# Reading a Minibinder Interface on RuvA

The target is RuvA, a subunit of the bacterial Holliday junction branch migration complex, which works with RuvB to move DNA crossovers. The binder is a 79-residue minibinder, and the site it faces poses a mixed chemical problem. Acidic residues (Asp33, Glu40, Asp97) lie close to basic ones (Arg37, Lys108), exposed backbone runs through Val35 to Pro39 and Leu90 to Leu93, and small nonpolar or threonine surfaces fill the gaps. A binder has to answer charge, backbone polarity and shallow packing together.

Both the structures and the binding effects described here are computed, the latter from a structure prediction model's scoring of the interface; nothing was measured.

Target sequence: MIAALTGRVFSIQADRAVIDVAGVGYEVFLATDSVARLPEVGEEILLHIHTNVREDAITLYGFLEPEAKELFLILKTVSGIGPKLALAMLSGLHVADLCRAITEGDIKTLTTLQGVGRKTAERVCVDLKEKVGHLVQGE

Starting design: HYTREDFLRLKDYWRRRFNRYFALLDEKGIPKAFVNRQKDIIKDMEDRIRRLKKFTESSYNRAKDVFEAAAARIEFLLQ

In silico complex, binder last:
């Protein structure tokens, strides 16, 4: 299990980056805001990592903040939310706003997220209402 | 070969489009949490362009990709 990478930015694309760690390039999928906030190619970075293992692939998802990784993992527990959708949800709302929408049952805000229809939004609220309050910034 | 002016033109082009997008999102009543998230993403990339010291194709494509992704998320809601 890879939980973090400290290395240098090797390359950047629209939805991913390669992080060079002592000569090994790790491909890491990222939310849009994370791509926007990466340092320049050649500069050092620490990313929090989730290792997603499937029968035919190992995929790394990367986060600049540990709270984003925690919310990503919590979102993935909901039926119908895979890693790609969970990552897209973090591009649509800040962590605190997403958690607030969940705890308040704010379906309208949740359905602004690409790939999240009314039924998925309702399921997210029901399943996660009691599990994300600590990620709303102390308020 | 890319210059500072290329990056400024890219930034200015997208700023004008996003200003129009944000007005339309407000008219449509799209929740501010979504709108503000997109504004923050765009502002972060604009700030990076302003501080950029090397004007490479890689950095240009990065900015273009970020702006296009934000636009796609907004356009989905404006359909």
């Amino acid at each position: 299990m890879i939980a973090a990478l400290t290395g240098r930015v090797f390359s950047i694309q629209a939805d991913r980056a390669v992080i060079d760690v002592a000569g090994v390039g790790y491909e890491v999928f990222l939310a849009t805001d994370s791509v926007a906030r990466l340092p320049e190619v050649g500069e050092e970075i620490l990313l929090h990592i989730h290792t997603n293992v499937r029968e035919d692939a190992i995929t790394l998802y990367g986060f600049l903040e540990p709270e984003a990784k925690e919310l990503f993992l919590i979102l993935k527990t909901v039926s119908g939310i895979g890693p790609k959708l969970a990552l897209a949800m973090l591009s649509g709302l800040h962590v605190a706003d997403l958690c607030r929408a969940i705890t308040e049952g704010d379906i309208k805000t949740l359905t602004t997220l690409q790939g999240v229809g009314r039924k998925t939004a309702e399921r997210v609220c029901v399943d996660l209402k009691e599990k994300v309050g600590h990620l709303v910034q102390g308020e | 070969h890319y210059t500072r002016e290329d990056f400024l033109r890219l930034k200015d082009y997208w700023r004008r489009r996003f200003n129009r997008y944000f007005a339309l999102l407000d008219e449509k009543g799209i929740p501010k949490a979504f709108v503000n998230r997109q504004k923050d993403i765009i502002k972060d990339m604009e700030d990076r362009i302003r501080r950029l010291k090397k004007f490479t194709e890689s950095s240009y494509n990065r900015a273009k990709d970020v702006f296009e992704a934000a636009a796609a998320r907004i356009e989905f809601l404006l359909q």

In the starting model, helix 2 of the binder lays Arg37 against the target's Asp33 and His94, while helix 3 sets Arg62 against Glu40 and the nearby backbone. A loop carrying Gly29 and Pro31 covers Lys108, and the backbone of Gly29 hydrogen-bonds to that lysine. Each variant below is compared with the best design so far, which at the outset is this one.

## 1. A33K with S58M

Ala33, in helix 2, packs on the target's Asp97. Ser58, in helix 3, makes only marginal contact with Val41. The thing to know about this pair is that it is predicted to weaken the interaction with the target, and by a large margin, so the best design so far is unchanged. Lys33 forms a salt bridge with the target's Asp106 and Met58 packs on Val41, but the binder's Pro31 loses its packing on Lys108, Thr109 and Thr112. A likely reason is that a long, charged side chain suits this spot poorly where a small nonpolar one sat, though the two mutations are not separated.

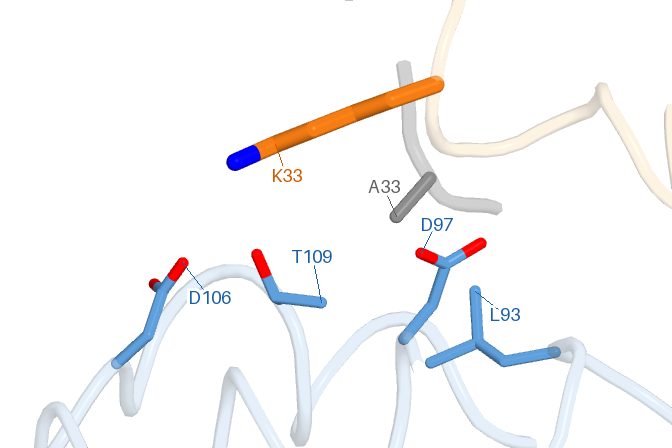
Close-up of A33K, with the old side chain in gray, the new one in orange and the target's Leu93, Asp97, Asp106 and Thr109 in blue. The close-ups each come from a single predicted structure, whose polar contacts are dashed; a bond that most other predictions lack is treated as absent in the text.

## 2. A33F with Q38I

Ala33 packs on the target's Asp97, and the side chain of Gln38, further along helix 2, hydrogen-bonds to the backbone of Ser91. Together, A33F and Q38I likely disfavor complex formation strongly, according to the model, and neither is kept. The variant has no dependable predicted placement, so there are no new contacts to interpret. The bulk of phenylalanine in place of alanine may be part of the trouble.

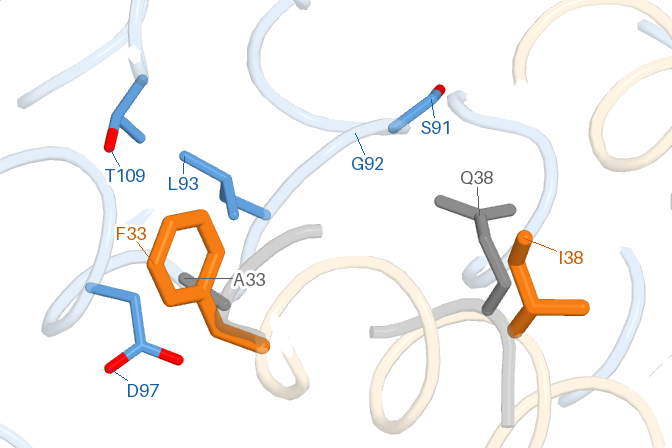
Close-up of A33F and Q38I near the target's Ser91, Gly92, Leu93, Asp97 and Thr109.

## 3. A33L with R37K

Ala33 again starts from its packing on Asp97. Arg37 is far busier: it packs on the target's Asp33, Gly92, Leu93 and His94, forms a salt bridge with Asp33, and hydrogen-bonds to His94 and the Leu90 backbone. For this variant, the predicted strength of binding persists at about the same level, and the best design so far stays as it was. Leu33 adds packing on Thr109. Lys37 keeps the salt bridge and the Leu90 bond but loses the one to His94. Retaining the positive charge opposite Asp33 probably explains the tolerance.

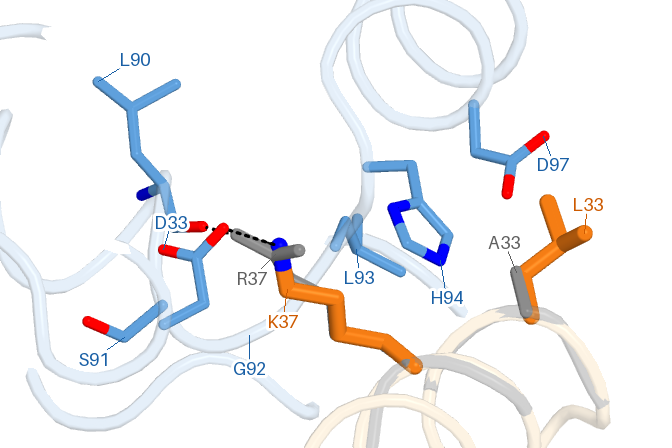
Close-up of A33L and R37K beside the target's Asp33, Leu90, Ser91, Gly92, Leu93, His94 and Asp97.

## 4. A33L with D65L

A33L returns, now with a mutation at Asp65, a helix 3 residue that packs on the target's Ala14. Predicted outcome: a plain loss of affinity, and the design is not carried forward. Leu33 packs on Asp97 and Thr109 as before, and Leu65 still packs on Ala14. Elsewhere, Gln38 loses its bond to the Ser91 backbone and Arg73 its packing on Ser91. Since A33L is tolerated beside R37K, suspicion leans toward D65L, but the contacts at residue 65 do not explain the drop.

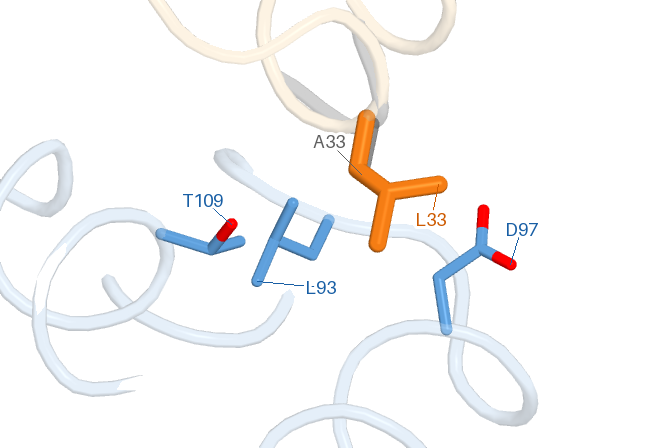
Close-up of A33L with the target's Leu93, Asp97 and Thr109.

## 5. P31F with R37L

Pro31 sits in the loop before helix 2 and packs on the target's Lys108, Thr109 and Thr112. Arg37 holds the Asp33 salt bridge and its hydrogen bonds to His94 and the Leu90 backbone. The thing to know about this combination is that it is predicted to weaken the interaction with the target severely; the best design so far remains in place. The model offers no trustworthy pose to examine. Leucine cannot replace arginine's charge opposite Asp33, a probable contributor, but P31F may matter just as much.

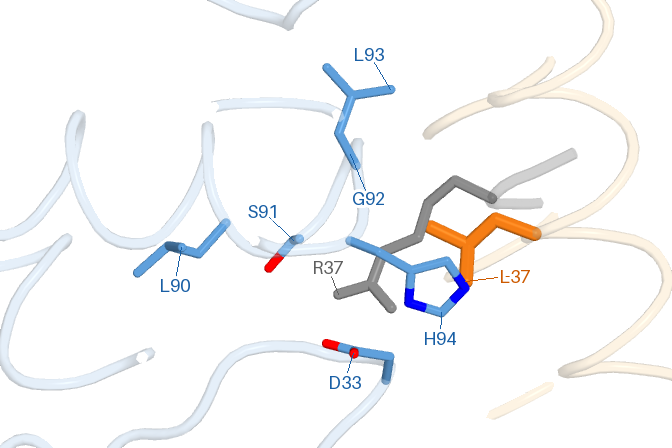
Close-up of R37L around the target's Asp33, Leu90, Ser91, Gly92, Leu93 and His94.

## 6. P31A with R37Y

The same two positions change again, from the proline on Lys108, Thr109 and Thr112 and the arginine paired with Asp33. P31A and R37Y together likely disfavor complex formation, a plain predicted loss, and both are dropped. Ala31 keeps only Thr109. Tyr37 hydrogen-bonds to Asp33 and to the Leu90 backbone and still packs across the patch, but it has no positive charge to offer Asp33. That missing charge is a reasonable explanation, with the thinner packing at residue 31 as another.

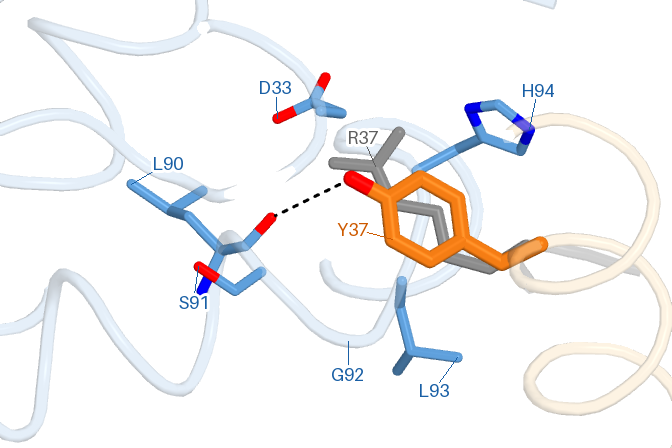
Close-up of R37Y with the target's Asp33, Leu90, Ser91, Gly92, Leu93 and His94.

## 7. R62P with A69V

Arg62, in helix 3, packs on the target's Ile12 and Leu38, forms a salt bridge with Glu40, and hydrogen-bonds to the backbone of Val35, Ala36, Leu38 and Pro39. Ala69, on the same helix, only grazes Thr32. For this variant, the predicted strength of binding persists, roughly level with the best design so far, which is retained. Pro62 packs on Ile12 and Gln13 and loses every polar contact, while Val69 changes nothing visible. This is surprising, since proline usually sits badly within a helix, and the contacts do not account for it.

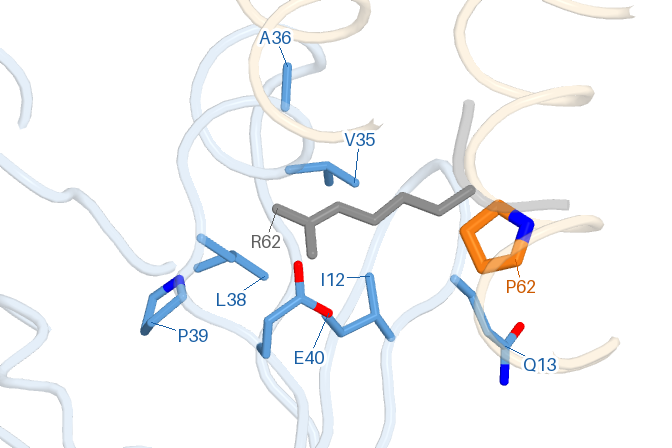
Close-up of R62P near the target's Ile12, Gln13, Val35, Ala36, Leu38, Pro39 and Glu40.

## 8. R37L with M45Q

Arg37 has its salt bridge to Asp33, and Met45, two turns along helix 2, packs on the target's Ala36. Predicted outcome: loss of affinity, plain in size, with the best design so far unchanged. Leu37 still packs on Gly92, Leu93 and His94 but abandons Asp33 altogether, and Gln45 scarcely meets Ala36. The binder's Arg48 also loses its bonds to the backbone of Ala36 and Leu38. An unanswered acid at Asp33 is the likeliest single reason, though M45Q may share the cost.

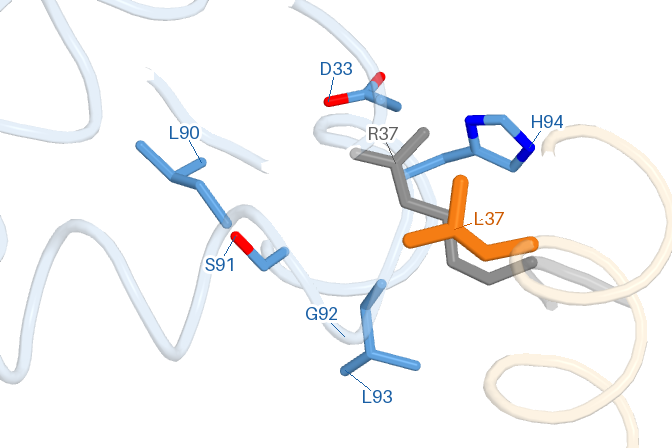
Close-up of R37L with the target's Asp33, Leu90, Ser91, Gly92, Leu93 and His94.

## 9. R37H with R62K

Both of the binder's main arginines change here: Arg37, paired with Asp33, and Arg62, paired with Glu40. The thing to know about this double change is that it is predicted to weaken the interaction with the target, plainly but not drastically, so neither mutation is kept. His37 bonds to His94 and to the Ser91 backbone but has no salt bridge with Asp33. Lys62 keeps its salt bridge with Glu40, yet of its backbone bonds only the one to Leu38 remains. Histidine is often uncharged, which probably makes it a weaker partner for Asp33.

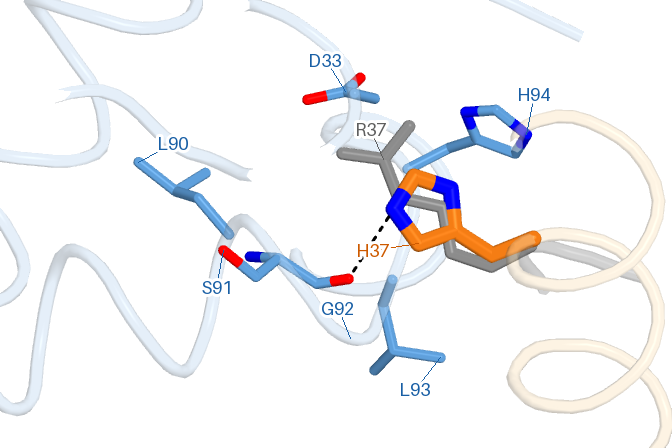
Close-up of R37H beside the target's Asp33, Leu90, Ser91, Gly92, Leu93 and His94.

## 10. A33I with R73L

Ala33 packs on Asp97. Arg73, in helix 3, hydrogen-bonds to the target's Thr32 and packs on Thr32 and Ser91. A33I and R73L likely disfavor complex formation, with a plain predicted loss, and the best design so far holds. Ile33 packs on Leu93 and Asp97, and the binder's Phe34 gains Leu93, Thr109 and Leu113. Against that, Pro31 loses all its packing and Leu73 hardly touches Ser91 and Gly92. With gains and losses on both sides, the contacts do not settle which mutation costs more.

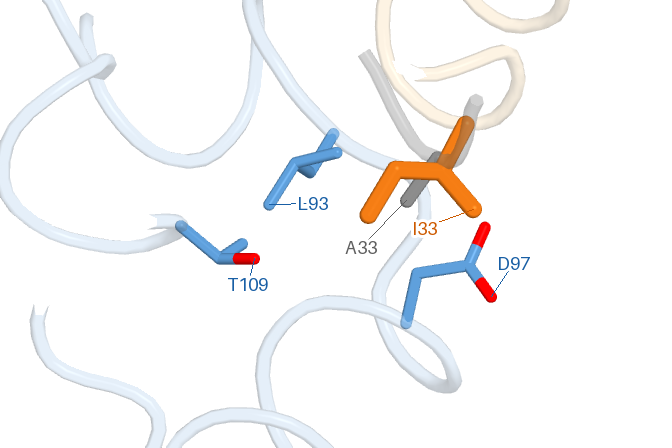
Close-up of A33I with the target's Leu93, Asp97 and Thr109.

## 11. P31A with F34Y

Pro31 packs on the target's Lys108, Thr109 and Thr112, and Phe34, at the start of helix 2, on Gly92 and Thr112. For this variant, the predicted strength of binding shrinks by a plain amount, and the design is set aside. Tyr34 packs on the same two residues as phenylalanine did, while Ala31 reaches only Thr109. The smaller side chain at residue 31 is a plausible cause, although tyrosine's added polarity cannot be excluded.

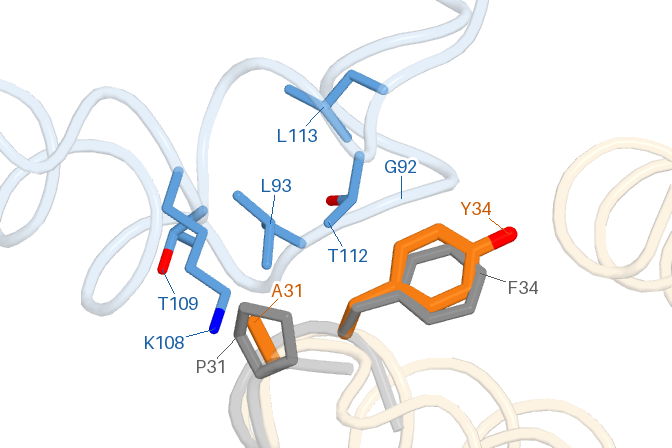
Close-up of P31A and F34Y near the target's Gly92, Leu93, Lys108, Thr109, Thr112 and Leu113.

## 12. F34L with R73T

Phe34 packs on Gly92 and Thr112; Arg73 bonds to Thr32 and packs on Thr32 and Ser91. Predicted outcome: essentially no change in affinity, so the best design so far stays. Leu34 packs on Leu93, Thr109, Thr112 and Leu113, and the side chain of the binder's Arg37 gains a bond to the Leu93 backbone. Thr73 has no steady contact with the target, and Pro31 loses its packing. Keeping a nonpolar side chain at residue 34 probably helps offset those losses.

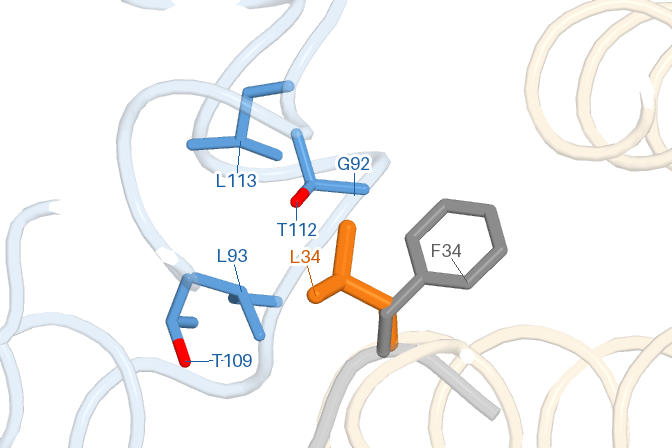
Close-up of F34L with the target's Gly92, Leu93, Thr109, Thr112 and Leu113.

## 13. P31Y with R62Q

The loop proline on Lys108, Thr109 and Thr112 changes together with Arg62, the partner of Glu40. The thing to know about this pairing is that it is predicted to weaken the interaction with the target heavily, and neither mutation survives. No reliable pose emerges, so the new contacts cannot be read. Because R62P is tolerated in another pairing, the bulk of tyrosine at residue 31 is the stronger suspect, though not a proven one.

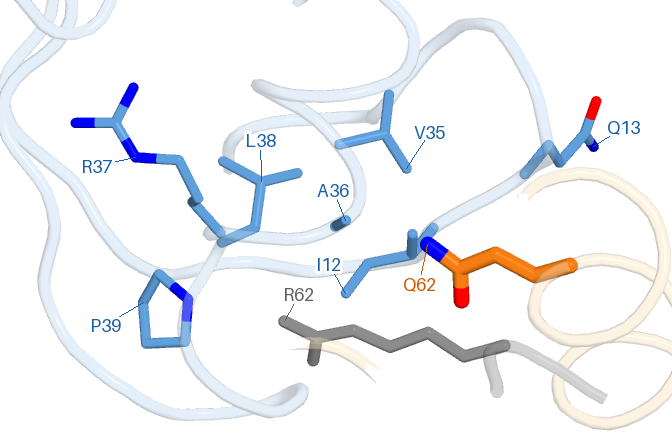
Close-up of R62Q with the target's Ile12, Gln13, Val35, Ala36, Arg37, Leu38 and Pro39.

## 14. P31E with R62Y

The same two residues change from the same starting contacts, this time to an acid in the loop and an aromatic ring in helix 3. P31E and R62Y likely disfavor complex formation, with a large predicted loss, and the best design so far is unaltered. Once more the modelled placement is too uncertain to interpret. Glutamate could in principle attract Lys108, but it gives up the compact nonpolar surface of proline, which may matter more.

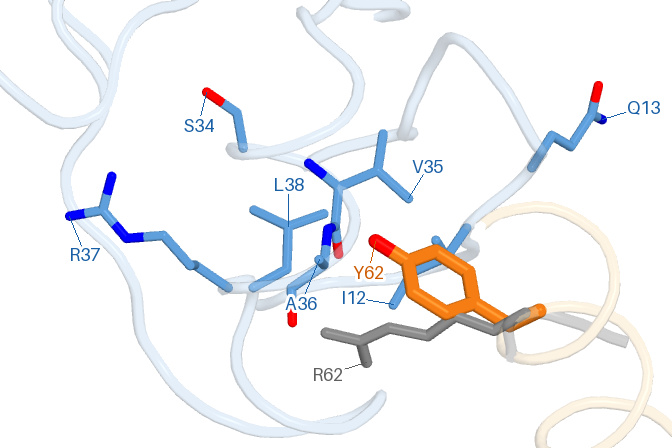
Close-up of R62Y, with the variant laid onto the earlier design's pose, near the target's Ile12, Gln13, Ser34, Val35, Ala36, Arg37 and Leu38.

## 15. D44I with R73Q

Asp44, in helix 2, only brushes the target's Arg37. Arg73 bonds to Thr32 and packs on Thr32 and Ser91. For this variant, the predicted strength of binding grows, a plain improvement, and both mutations are carried forward in a new best design. Ile44 packs on Ala36 and Arg37. Gln73 makes only light contact with Ala88, Ser91 and Gly92, and Gln38 loses its bond to the Ser91 backbone. The added nonpolar packing of Ile44 on Ala36 is the likely benefit, though R73Q is not tested alone.

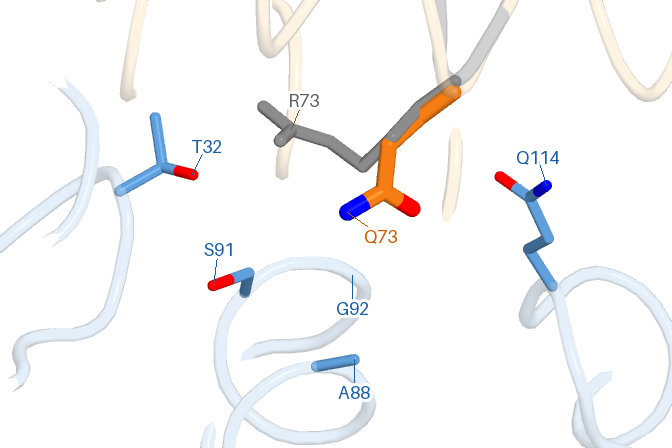
Close-up of R73Q with the target's Thr32, Ala88, Ser91, Gly92 and Gln114.

## 16. L52A with A70V

Leu52, in the loop between helices 2 and 3, barely reaches the target's Glu40, and Ala70, in helix 3, has no steady target contact. Predicted outcome: a plain gain of affinity, so L52A and A70V join D44I and R73Q in the best design so far. Ala52 makes no steady contact and Val70 only skims Thr32. Gln38 gains a bond to the Gly92 backbone, while Arg48 loses one to the Ala36 backbone. These small exchanges do not explain the improvement.

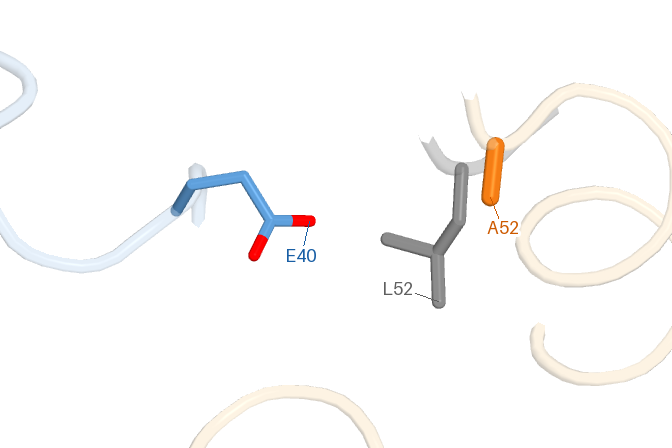
Close-up of L52A with the target's Glu40.

## 17. S59G with F76R

Ser59, in helix 3, hydrogen-bonds to the target's Glu40, and Phe76, near the end of that helix, packs on Gln114. The thing to know about these two mutations is that they are predicted to leave the interaction with the target about as it was, and they are not adopted. Gly59 has no steady contact. Arg76 still packs on Gln114 and hydrogen-bonds to the Thr112 backbone, and Gln73 bonds to Gln114, but Gln38 loses Gly92. The polar gains and losses may simply offset each other.

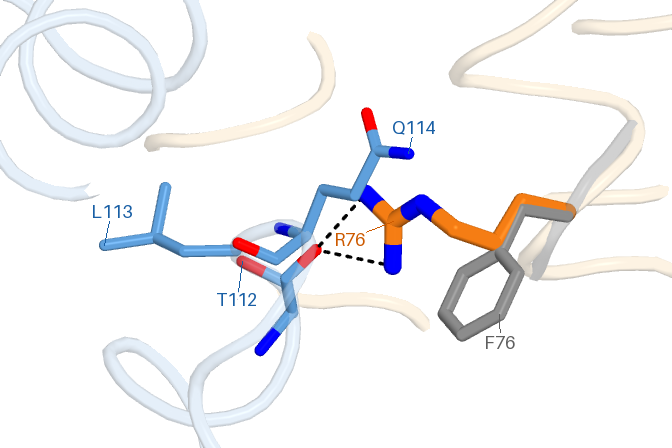
Close-up of F76R with the target's Thr112, Leu113 and Gln114.

## 18. P31T with V66W

Pro31 packs on Lys108, Thr109 and Thr112, and Val66, in helix 3, on the target's Val35 and Ala36. P31T and V66W likely disfavor complex formation, with a large predicted loss, and the best design so far is kept. Thr31 loses Thr112. Trp66 packs on Thr32, Val35 and Ala36 and bonds to the Thr32 backbone, yet Ile41 loses Thr32, Ser59 loses Glu40 and Gln38 loses Gly92. Tryptophan is much larger than valine and may crowd its neighbors, but P31T could contribute too.

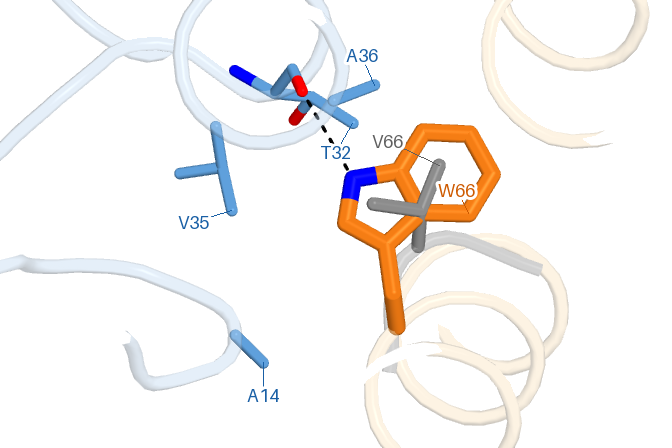
Close-up of V66W with the target's Ala14, Thr32, Val35 and Ala36.

## 19. Q73L with F76W

Gln73 touches Ala88, Ser91 and Gly92 only lightly, and Phe76 packs on Gln114. For this variant, the predicted strength of binding persists at about the same level, and the mutations are not carried forward. Leu73 merely grazes Gln114, while Trp76 packs on Leu113 as well as Gln114. The larger ring's extra nonpolar contact probably adds little at this spot.

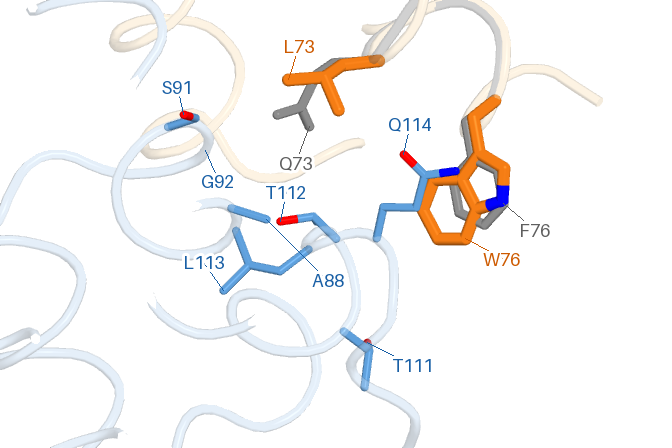
Close-up of Q73L and F76W near the target's Ala88, Ser91, Gly92, Thr111, Thr112, Leu113 and Gln114.

## The final design

The overall best design is the start plus D44I, R73Q, L52A and A70V. It is predicted to bind far better than the starting design, with a confidently modelled interface. Whether it binds in reality is unknown.

Final design: HYTREDFLRLKDYWRRRFNRYFALLDEKGIPKAFVNRQKDIIKIMEDRIRRAKKFTESSYNRAKDVFEAVAAQIEFLLQ

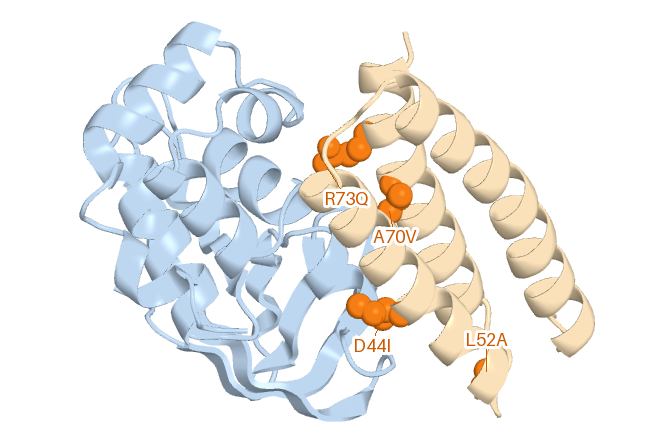
The whole final complex, with the target in pale blue, the binder in pale orange and the side chains that differ from the start shown as orange spheres.

## What this target wants from a binder

The predictions favor a positive charge at residue 37, facing the target's Asp33. Lysine holds its ground there, while leucine, tyrosine and histidine all appear in weaker variants, always with a second mutation. At residue 31, proline looks best left alone: phenylalanine, tyrosine, glutamate, alanine and threonine all coincide with losses, though never in isolation.

Residue 33 wants a small or modest nonpolar side chain. Alanine serves, leucine is tolerated in one of two pairings, and lysine, phenylalanine and isoleucine come with losses. Residue 34 accepts phenylalanine or leucine, both nonpolar. Residue 44 seems to reward isoleucine over the barely used aspartate, and valine at residue 66 is a safer choice than bulky tryptophan.

Arg62 makes many contacts, but the tolerated R62P warns against calling it essential. Residues 73 and 76 are permissive: the contacts of Arg73 are dispensable, and phenylalanine, arginine and tryptophan perform alike at residue 76. The gain from L52A with A70V remains unexplained, a reminder that counting contacts is not enough. Overall, the predictions favor keeping the charge opposite Asp33 and the loop proline, adding nonpolar packing near Ala36, and avoiding bulk or new charge where the fit is already close.